# Editing an antibody Fv against bacterial GrdX protein

Target, GrdX: MIEPLFIVTNNPMSKEKFEKDYEVIYIDGVAMEVLKKVRDFIHIGHKLLTHPLMGSVKPNETPYRTVCVSKEKLQGLDMQSLEFIENSIVTTEKFLKDFRTPNWSEKILLDFQLIDSDLIDHAIN

Starting Fv, numbered sequentially along each chain: VH: QVQLQESGPGLVKPSQTLSLTCSFSGFSLSTSGVAVGWIRQPSGKGLEWLAYIEYSGYTSYNPSLKSRLTISKDTSKNQVSLKITSVTAADTAVYFCARRFVDGYDYWGQGTLVTVSS VL: DIQMTQSTSSLSASVGDRVTITCRASQRIGISLAWYQQKPGKAVKLLIYYTDNLQSGVPSRFSGSGSGTDYTLTISSLQQEDFATYFCQQSLSSRPTFGQGTKLEIK

Folding the sequences together gives this model.
């Protein structure tokens, strides 16, 4: 992916890894806050460059999300991006309602941070 | 045109529950990205955000007050309600409701003064 | 929570002046910063959203800038109707917070 982008994440490993080459918007909060912030950016004309729930890890299991959006704003709303982000929010809410996030050890949390950052690194490089 | 109006009791005694209603027109709280929030301002002081409720029903609360706050909506009536339990003199303020769309609060009500006094 | 600081509580200026109001966040908030105007007896008015986007109906003499933690609101040529209190607000988190306000007074 070569289009100019910025990154929205709650993953400290993604922040550290990508901030040297990209603008990173770091949210010290839950993954749902990342999704909702990306939704707000889509409403002002940015588009998704990565799927918000990219990867195979269930939304209730991983506490981390990293999402790439375009720097360039469209004159209108990108309807595909809006559909993807709204579906991602609904899916995440359903999983969190039906299941809870396990009380992971620090080591396992670091593994989730690595998985999340590596997925994005592969997608943009 | 978007309009919001607050209604409340004016005067509340300490330890009671303060109930506020925001009635709005010109938009629907069922529209994607729309939220309604409550902000208060004590006399001569700054703005303090209290809570919002989104079109989806998701709620967010000011963490310093969260145990005392309840926000709810009635989308069919175009109303949002806020309750604050166990009020004290520190809760005396002008209370605003406002629409959040995208970023920031783009339309505000005129505010309603609530005084907490014995 | 993210603390928003407006270090200047009051600012005096004359009509025609270029005025700059500053705001600092306790952590990086990127472009997620809004500016509001408040006049006594009037509804609060959104001026700027996402750092530098002018709200519909706001005069072009208002502009915003900044990044990271430091943000400014600029009025390029102050008008009589611009004397008011100005607040910044971070919109990064789901729990927005406001600066204390800067009152702009006529000199």
């Amino acid at each position: 992916m070569i289009e100019p982008l910025f990154i929205v994440t709650n993953n400290p490993m993604s922040k550290e890894k990508f901030e040297k080459d990209y603008e990173v918007i770091y949210i010290d909060g839950v993954a749902m806050e990342v999704l909702k912030k990306v939704r707000d950016f889509i409403h002002i004309g940015h588009k998704l460059l990565t799927h918000p729930l990219m990867g195979s890890v269930k939304p209730n299991e991983t506490p981390y999300r990293t999402v790439c959006v375009s720097k360039e704003k469209l004159q209108g709303l990108d309807m595909q991006s809006l559909e993807f982000i709204e579906n991602s929010i609904v899916t995440t809410e359903k999983f969190l309602k039906d299941f809870r996030t396990p009380n992971w050890s620090e080591k396992i949390l670091l593994d989730f941070q690595l998985i999340d950052s590596d997925l994005i690194d592969h997608a943009i490089n | 045109q978007v309009q919001l109006q607050e209604s409340g009791p004016g005067l509340v005694k300490p330890s009671q529950t303060l109930s506020l209603t925001c009635s709005f027109s010109g938009f629907s709280l069922s529209t994607s990205g729309v939220a309604v929030g409550w902000i208060r301002q004590p006399s001569g002081k700054g703005l303090e955000w209290l809570a919002y409720i989104e079109y989806s029903g998701y709620t967010s609360y000011n963490p310093s007050l969260k145990s005392r706050l309840t926000i709810s909506k009635d989308t069919s009536k175009n109303q949002v309600s806020l309750k604050i339990t166990s009020v004290t003199a520190a809760d005396t303020a002008v209370y605003f409701c406002a629409r959040r769309f995208v970023d920031g609060y783009d339309y505000w009500g005129q505010g309603t003064l609530v005084t907490v006094s014995s | 929570d993210i603390q928003m600081t407006q270090s200047t509580s009051s600012l005096s200026a004359s009509v025609g002046d270029r005025v700059t109001i500053t705001c600092r966040a306790s952590q990086r908030i990127g472009i997620s910063l809004a500016w509001y105007q408040q006049k006594p007896g009037k509804a609060v008015k959104l001026l700027i959203y996402y750092t530098d986007n002018l709200q519909s109906g706001v005069p072009s003499r208002f502009s915003g800038s900044g990044s990271g933690t430091d943000y400014t609101l600029t009025i390029s040529s102050l008008q009589q109707e611009d004397f008011a209190t100005y607040f910044c607000q971070q919109s990064l988190s789901s729990r927005p917070t406001f600066g204390q306000g800067t009152k702009l007074e006529i000199k």

Every structure and every effect on binding described here was computed, and none was measured in an experiment.

1. Heavy R100->M / light Y50->K: a far worse predicted binder than the starting Fv. Heavy R100, in CDR-H3, had formed a salt bridge with target D40, though it lay near the like charge of target R39. Light Y50, in CDR-L2, had rested against target F41 and I44. The variant could not be placed reliably on the target, so its contacts were unknown. Losing the salt bridge or bringing a charge to a hydrophobic patch could each have been costly, but the two effects were not separated. The starting Fv remained the template, the best design so far and the basis for the next variant.

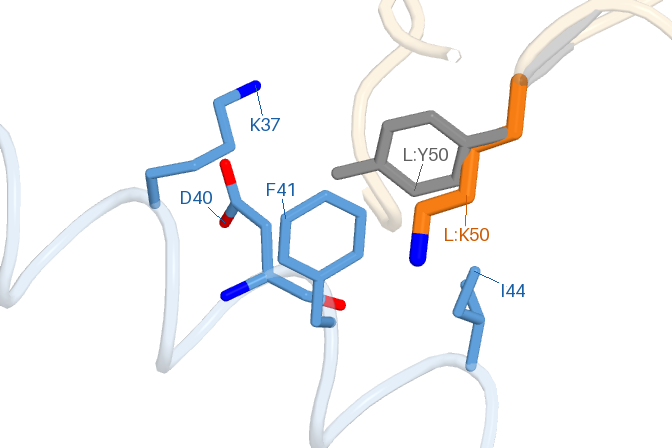
Light Y50->K overlaid on the earlier design's pose, with the old side chain in gray, the new one in orange and target K37, D40, F41 and I44 in blue. Throughout, dashed lines are the polar contacts of just the one model drawn; the text counts only contacts that most of the models share.

2. Following heavy Y55->L, the target was predicted to be bound better than by the template. This CDR-H2 tyrosine had hydrogen-bonded to target R39 and E86 and lain against the latter, whereas leucine made no consistent contact. Nearby, however, heavy S56 gained a hydrogen bond to target E93, and heavy Y58 met target M32. Heavy R100 was no longer close to target R39, although heavy E54 came near the like charge of target E93. The smaller side chain may have let its neighbors settle more favorably. This variant became the template.

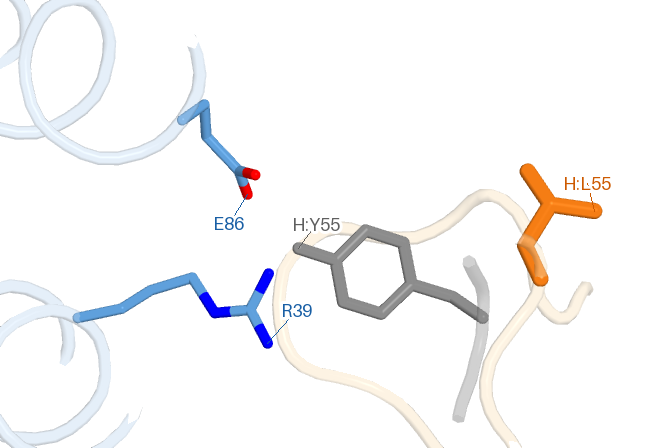
Heavy Y55->L, with target R39 and E86.

3. Computationally, the binder carrying light Y50->F bound favorably compared with the template. Both rings lay against target D40, F41 and I44, so removing the hydroxyl preserved the local packing. Elsewhere, heavy S32 gained a backbone hydrogen bond to target H43. Phenylalanine may have suited this largely hydrophobic patch because it had no polar tip to be stripped of water. The edit was carried forward.

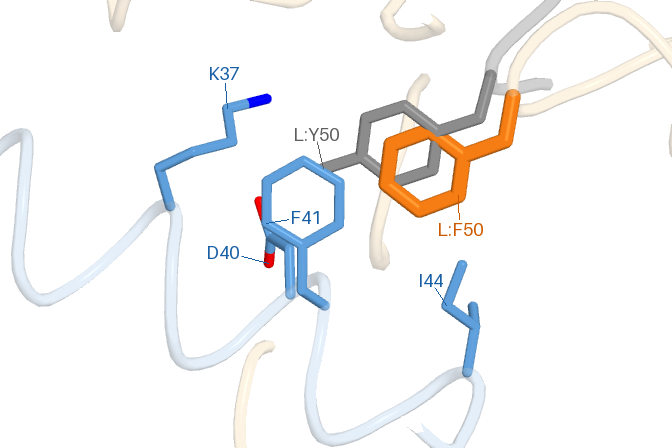
Light Y50->F, with target K37, D40, F41 and I44.

4. The heavy S32->E / heavy V102->N form of the binder was predicted to grip the target far less tightly than the template. Heavy S32, in CDR-H1, had hydrogen-bonded to target H43 and E86, while heavy V102, in CDR-H3, had leaned on target I44. Modelling gave no trustworthy arrangement of the new complex. Glutamate plausibly repelled target E86, and polar asparagine may have been a poor partner for isoleucine, but the loss could not be assigned to either alone. Neither edit was kept.

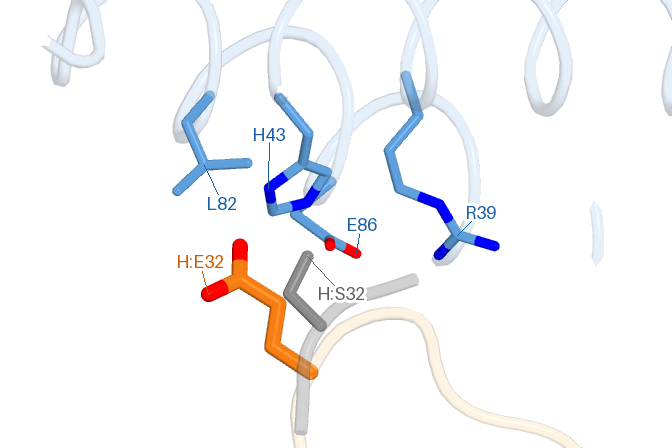
Heavy S32->E, with target R39, H43, L82 and E86.

5. For predicted binding to the target, light F50->L was detrimental. Phenylalanine had spanned target D40, F41 and I44, but leucine reached only I44. Hydrophobic character alone was apparently insufficient here, since the shorter, branched side chain left part of the patch uncovered. The template retained light F50.

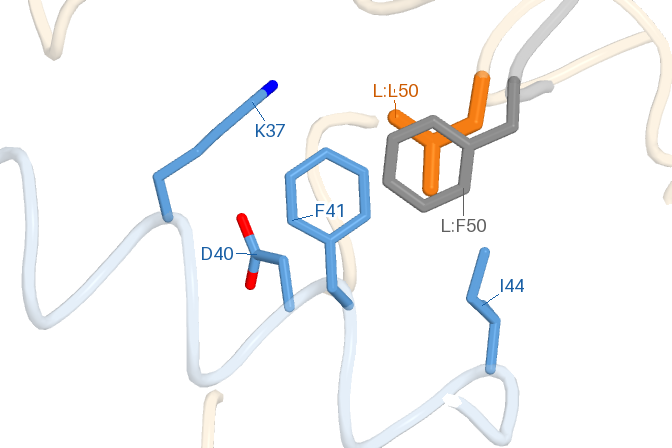
Light F50->L, with target K37, D40, F41 and I44.

6. The computed effect of heavy S56->N / light Y49->R on affinity was detrimental. In CDR-H2, asparagine kept the serine's hydrogen bond to target E93 and added packing against it. Light Y49, a framework residue, had only grazed target I44, and arginine found no lasting partner. Meanwhile, heavy V102 shifted from target I44 to H43, and heavy S32 lost its backbone hydrogen bond to that histidine. These disturbances may have outweighed the added packing, though which edit caused them was unresolved. The template was unchanged.

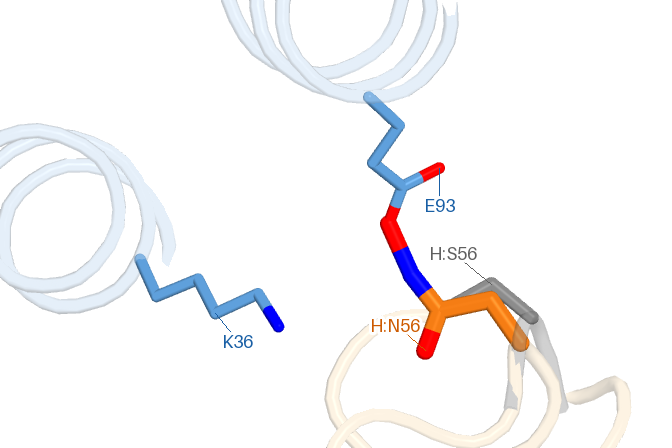
Heavy S56->N, with target K36 and E93.

7. Light N53->E: essentially no change in predicted binding. The CDR-L2 asparagine had made only glancing contact with target K73, and glutamate turned this into a salt bridge. Charge pairs at the edge of an interface often yield little because both partners already interact well with water, which may have been the case here. The edit was not adopted.

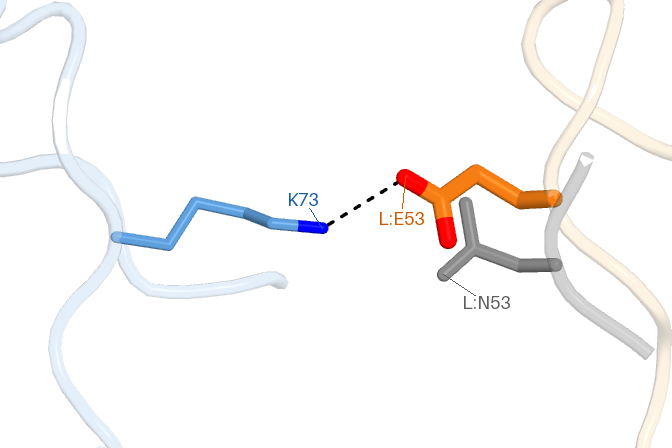
Light N53->E, with target K73.

8. Following light F50->M, the target was expected to be bound about as well as by the template. Methionine preserved the ring's contacts with target D40, F41 and I44. Heavy V102 moved from target I44 to H43, and heavy S32 lost its backbone hydrogen bond to target H43, with no evident net cost. Those shifts alone therefore seemed insufficient to explain variant 6. The long, flexible methionine apparently covered the patch as leucine had not, suggesting that reach mattered more than aromaticity. Light F50 stayed in the template.

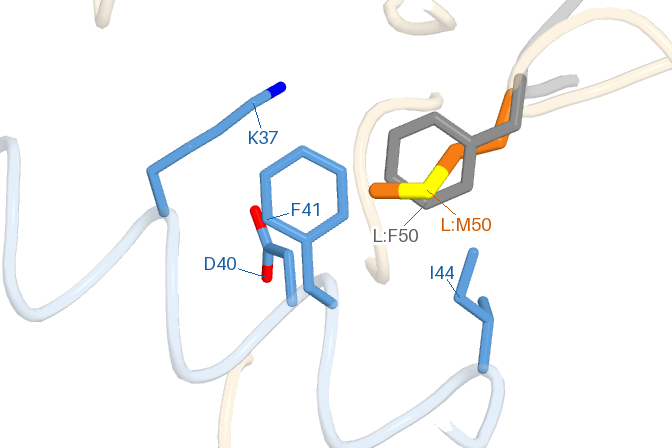
Light F50->M, with target K37, D40, F41 and I44.

9. Computationally, the binder carrying heavy S32->D bound very unfavorably compared with the template. The serine's hydrogen bonds to target H43 and E86 disappeared, and aspartate placed a negative charge beside that glutamate. Heavy E54 also lost its packing against target K36. Exchanging hydrogen bonds for repulsion was the likely cause. An acid at this position was thus enough for a large predicted loss, although that did not establish whether heavy V102->N had been harmless in variant 4. The edit was discarded.

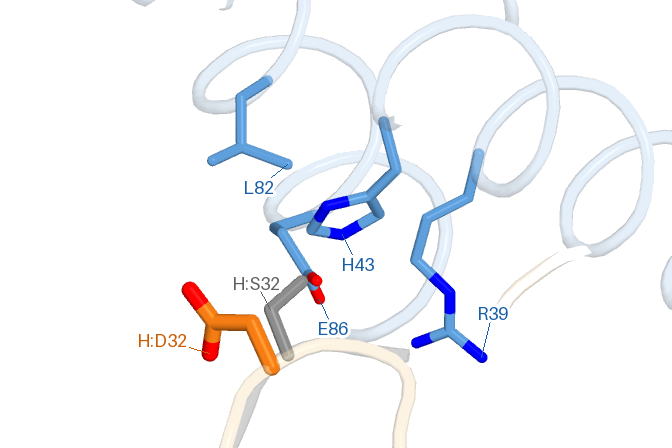
Heavy S32->D, with target R39, H43, L82 and E86.

10. The heavy S32->H form of the binder gripped the target less tightly than the template in the model. Histidine still hydrogen-bonded to target E86 and also pressed against it, but the bonds to target H43 were gone, as was the contact between heavy V102 and target I44. The penalty was smaller than with aspartate, perhaps because histidine avoided the charge repulsion while being too bulky to engage both partners. The template kept its serine.

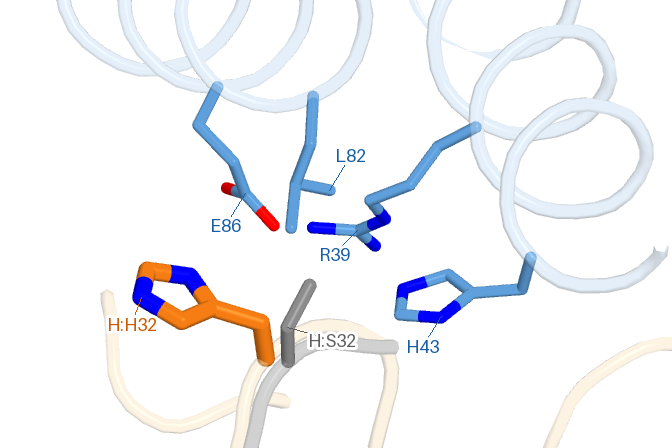
Heavy S32->H, with target R39, H43, L82 and E86.

11. For modelled binding to the target, light S91->D / light S93->N was beneficial. Both edits lay in CDR-L3. Light D91 retained the backbone hydrogen bond to target K37, while light N93 brushed target I27 as well as E33, which the serine had already skimmed. Heavy E54 lost its packing against target K36. These small changes did not clearly explain the gain. An acid near target K37 may have added electrostatic attraction, but neither edit was tested alone. Both entered the template.

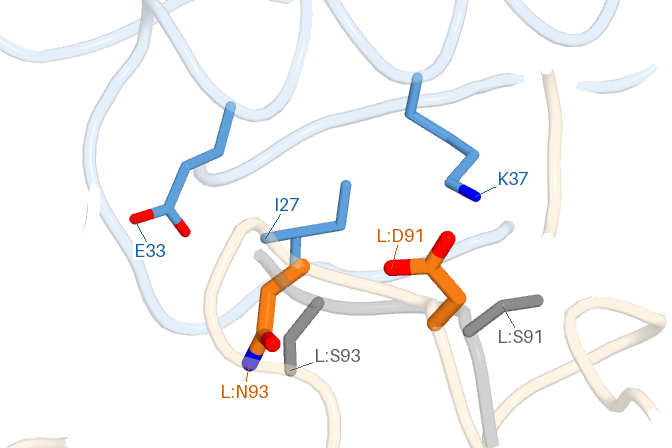
Light S91->D / light S93->N, with target I27, E33 and K37.

12. The predicted effect of light I31->Y on affinity was beneficial. Isoleucine at this CDR-L1 position had rested against target F41. Tyrosine kept that contact, extended across target I25 and E23, and formed a hydrogen bond to the latter. It probably suited the site because its ring could cover the hydrophobic residues while its polar tip could meet the acid beside them. This variant became the template.

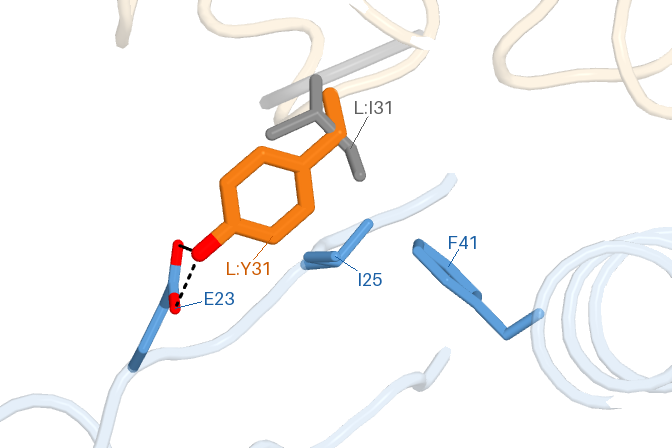
Light I31->Y, with target E23, I25 and F41.

13. Light R95->V: no appreciable change in computed binding. The CDR-L3 arginine had formed a salt bridge with target E33 and a hydrogen bond to the backbone of target D28. Valine made no persistent contact, though light S94 now lay against target E33 and light D91 came near the like charge of target D40. The arginine's bonds may have been worth little overall, or the neighboring packing may have compensated for them. The template retained light R95.

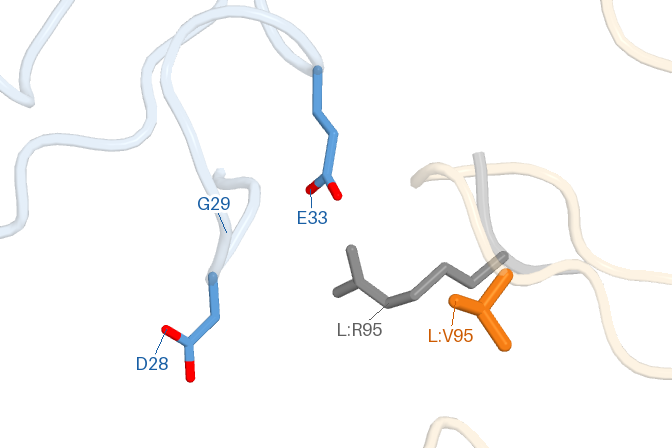
Light R95->V, with target D28, G29 and E33.

14. Following heavy G33->A / light F50->M, the target was predicted to be bound about as well as by the template. Heavy G33, in CDR-H1, had been in marginal contact with target R39, H43 and E86, and alanine settled against the histidine. Its neighbor, heavy S32, lost a hydrogen bond to target H43 but gained a backbone hydrogen bond to target R39. Light M50 again covered target D40, F41 and I44, as phenylalanine had. Since methionine had been neutral in variant 8, the changes around the alanine probably roughly balanced. Neither edit was carried forward.

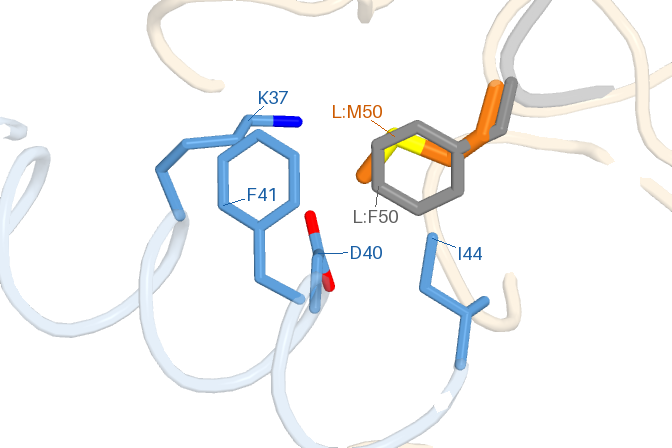
Light F50->M, with target K37, D40, F41 and I44.

The best design overall was variant 12, which carried heavy Y55->L / light I31->Y / light Y50->F / light S91->D / light S93->N. It was predicted to bind far better than the starting Fv, and its interface was modelled with confidence.

Final Fv: VH: QVQLQESGPGLVKPSQTLSLTCSFSGFSLSTSGVAVGWIRQPSGKGLEWLAYIELSGYTSYNPSLKSRLTISKDTSKNQVSLKITSVTAADTAVYFCARRFVDGYDYWGQGTLVTVSS VL: DIQMTQSTSSLSASVGDRVTITCRASQRIGYSLAWYQQKPGKAVKLLIYFTDNLQSGVPSRFSGSGSGTDYTLTISSLQQEDFATYFCQQDLNSRPTFGQGTKLEIK

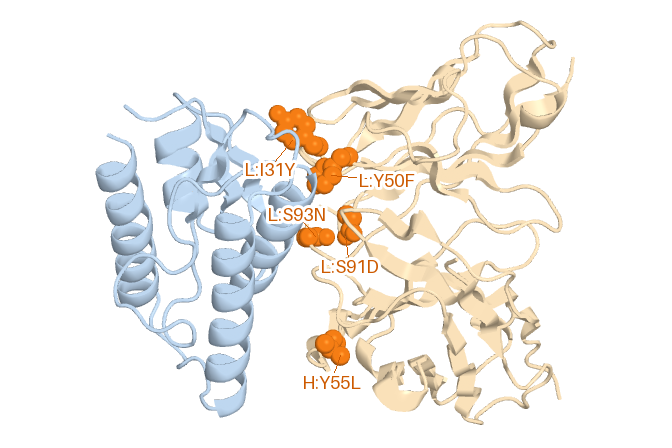
The whole final complex, with the target in pale blue, the binder in pale orange and the side chains that differ from the start as orange spheres.

On the light chain, the predictions favored broad coverage of the surface around target F41 and I44. Light position 50 did best with a nonpolar side chain long enough to span target D40, F41 and I44, either phenylalanine or methionine. Light position 31 favored tyrosine, which extended the interface to target I25 and E23. Light D91 and N93 were favored as a pair, whereas adding a salt bridge at light position 53 or removing one at light position 95 made little difference.

On the heavy chain, the predictions favored a small, uncharged serine at position 32, bonded to target H43 and E86, and leucine over tyrosine at position 55. The final model also paired heavy E54 with target K36 and R39, heavy R100 with target D40, and heavy D103 with target K37. Heavy S56 hydrogen-bonded to target E93, heavy Y58 covered target M32 and K36, and heavy F101 and V102 lay against target H43, although none of these supporting residues was edited alone. The choices to avoid were an acid or, less severely, a histidine at heavy position 32, leucine at light position 50, and the combinations heavy R100->M / light Y50->K and heavy S56->N / light Y49->R.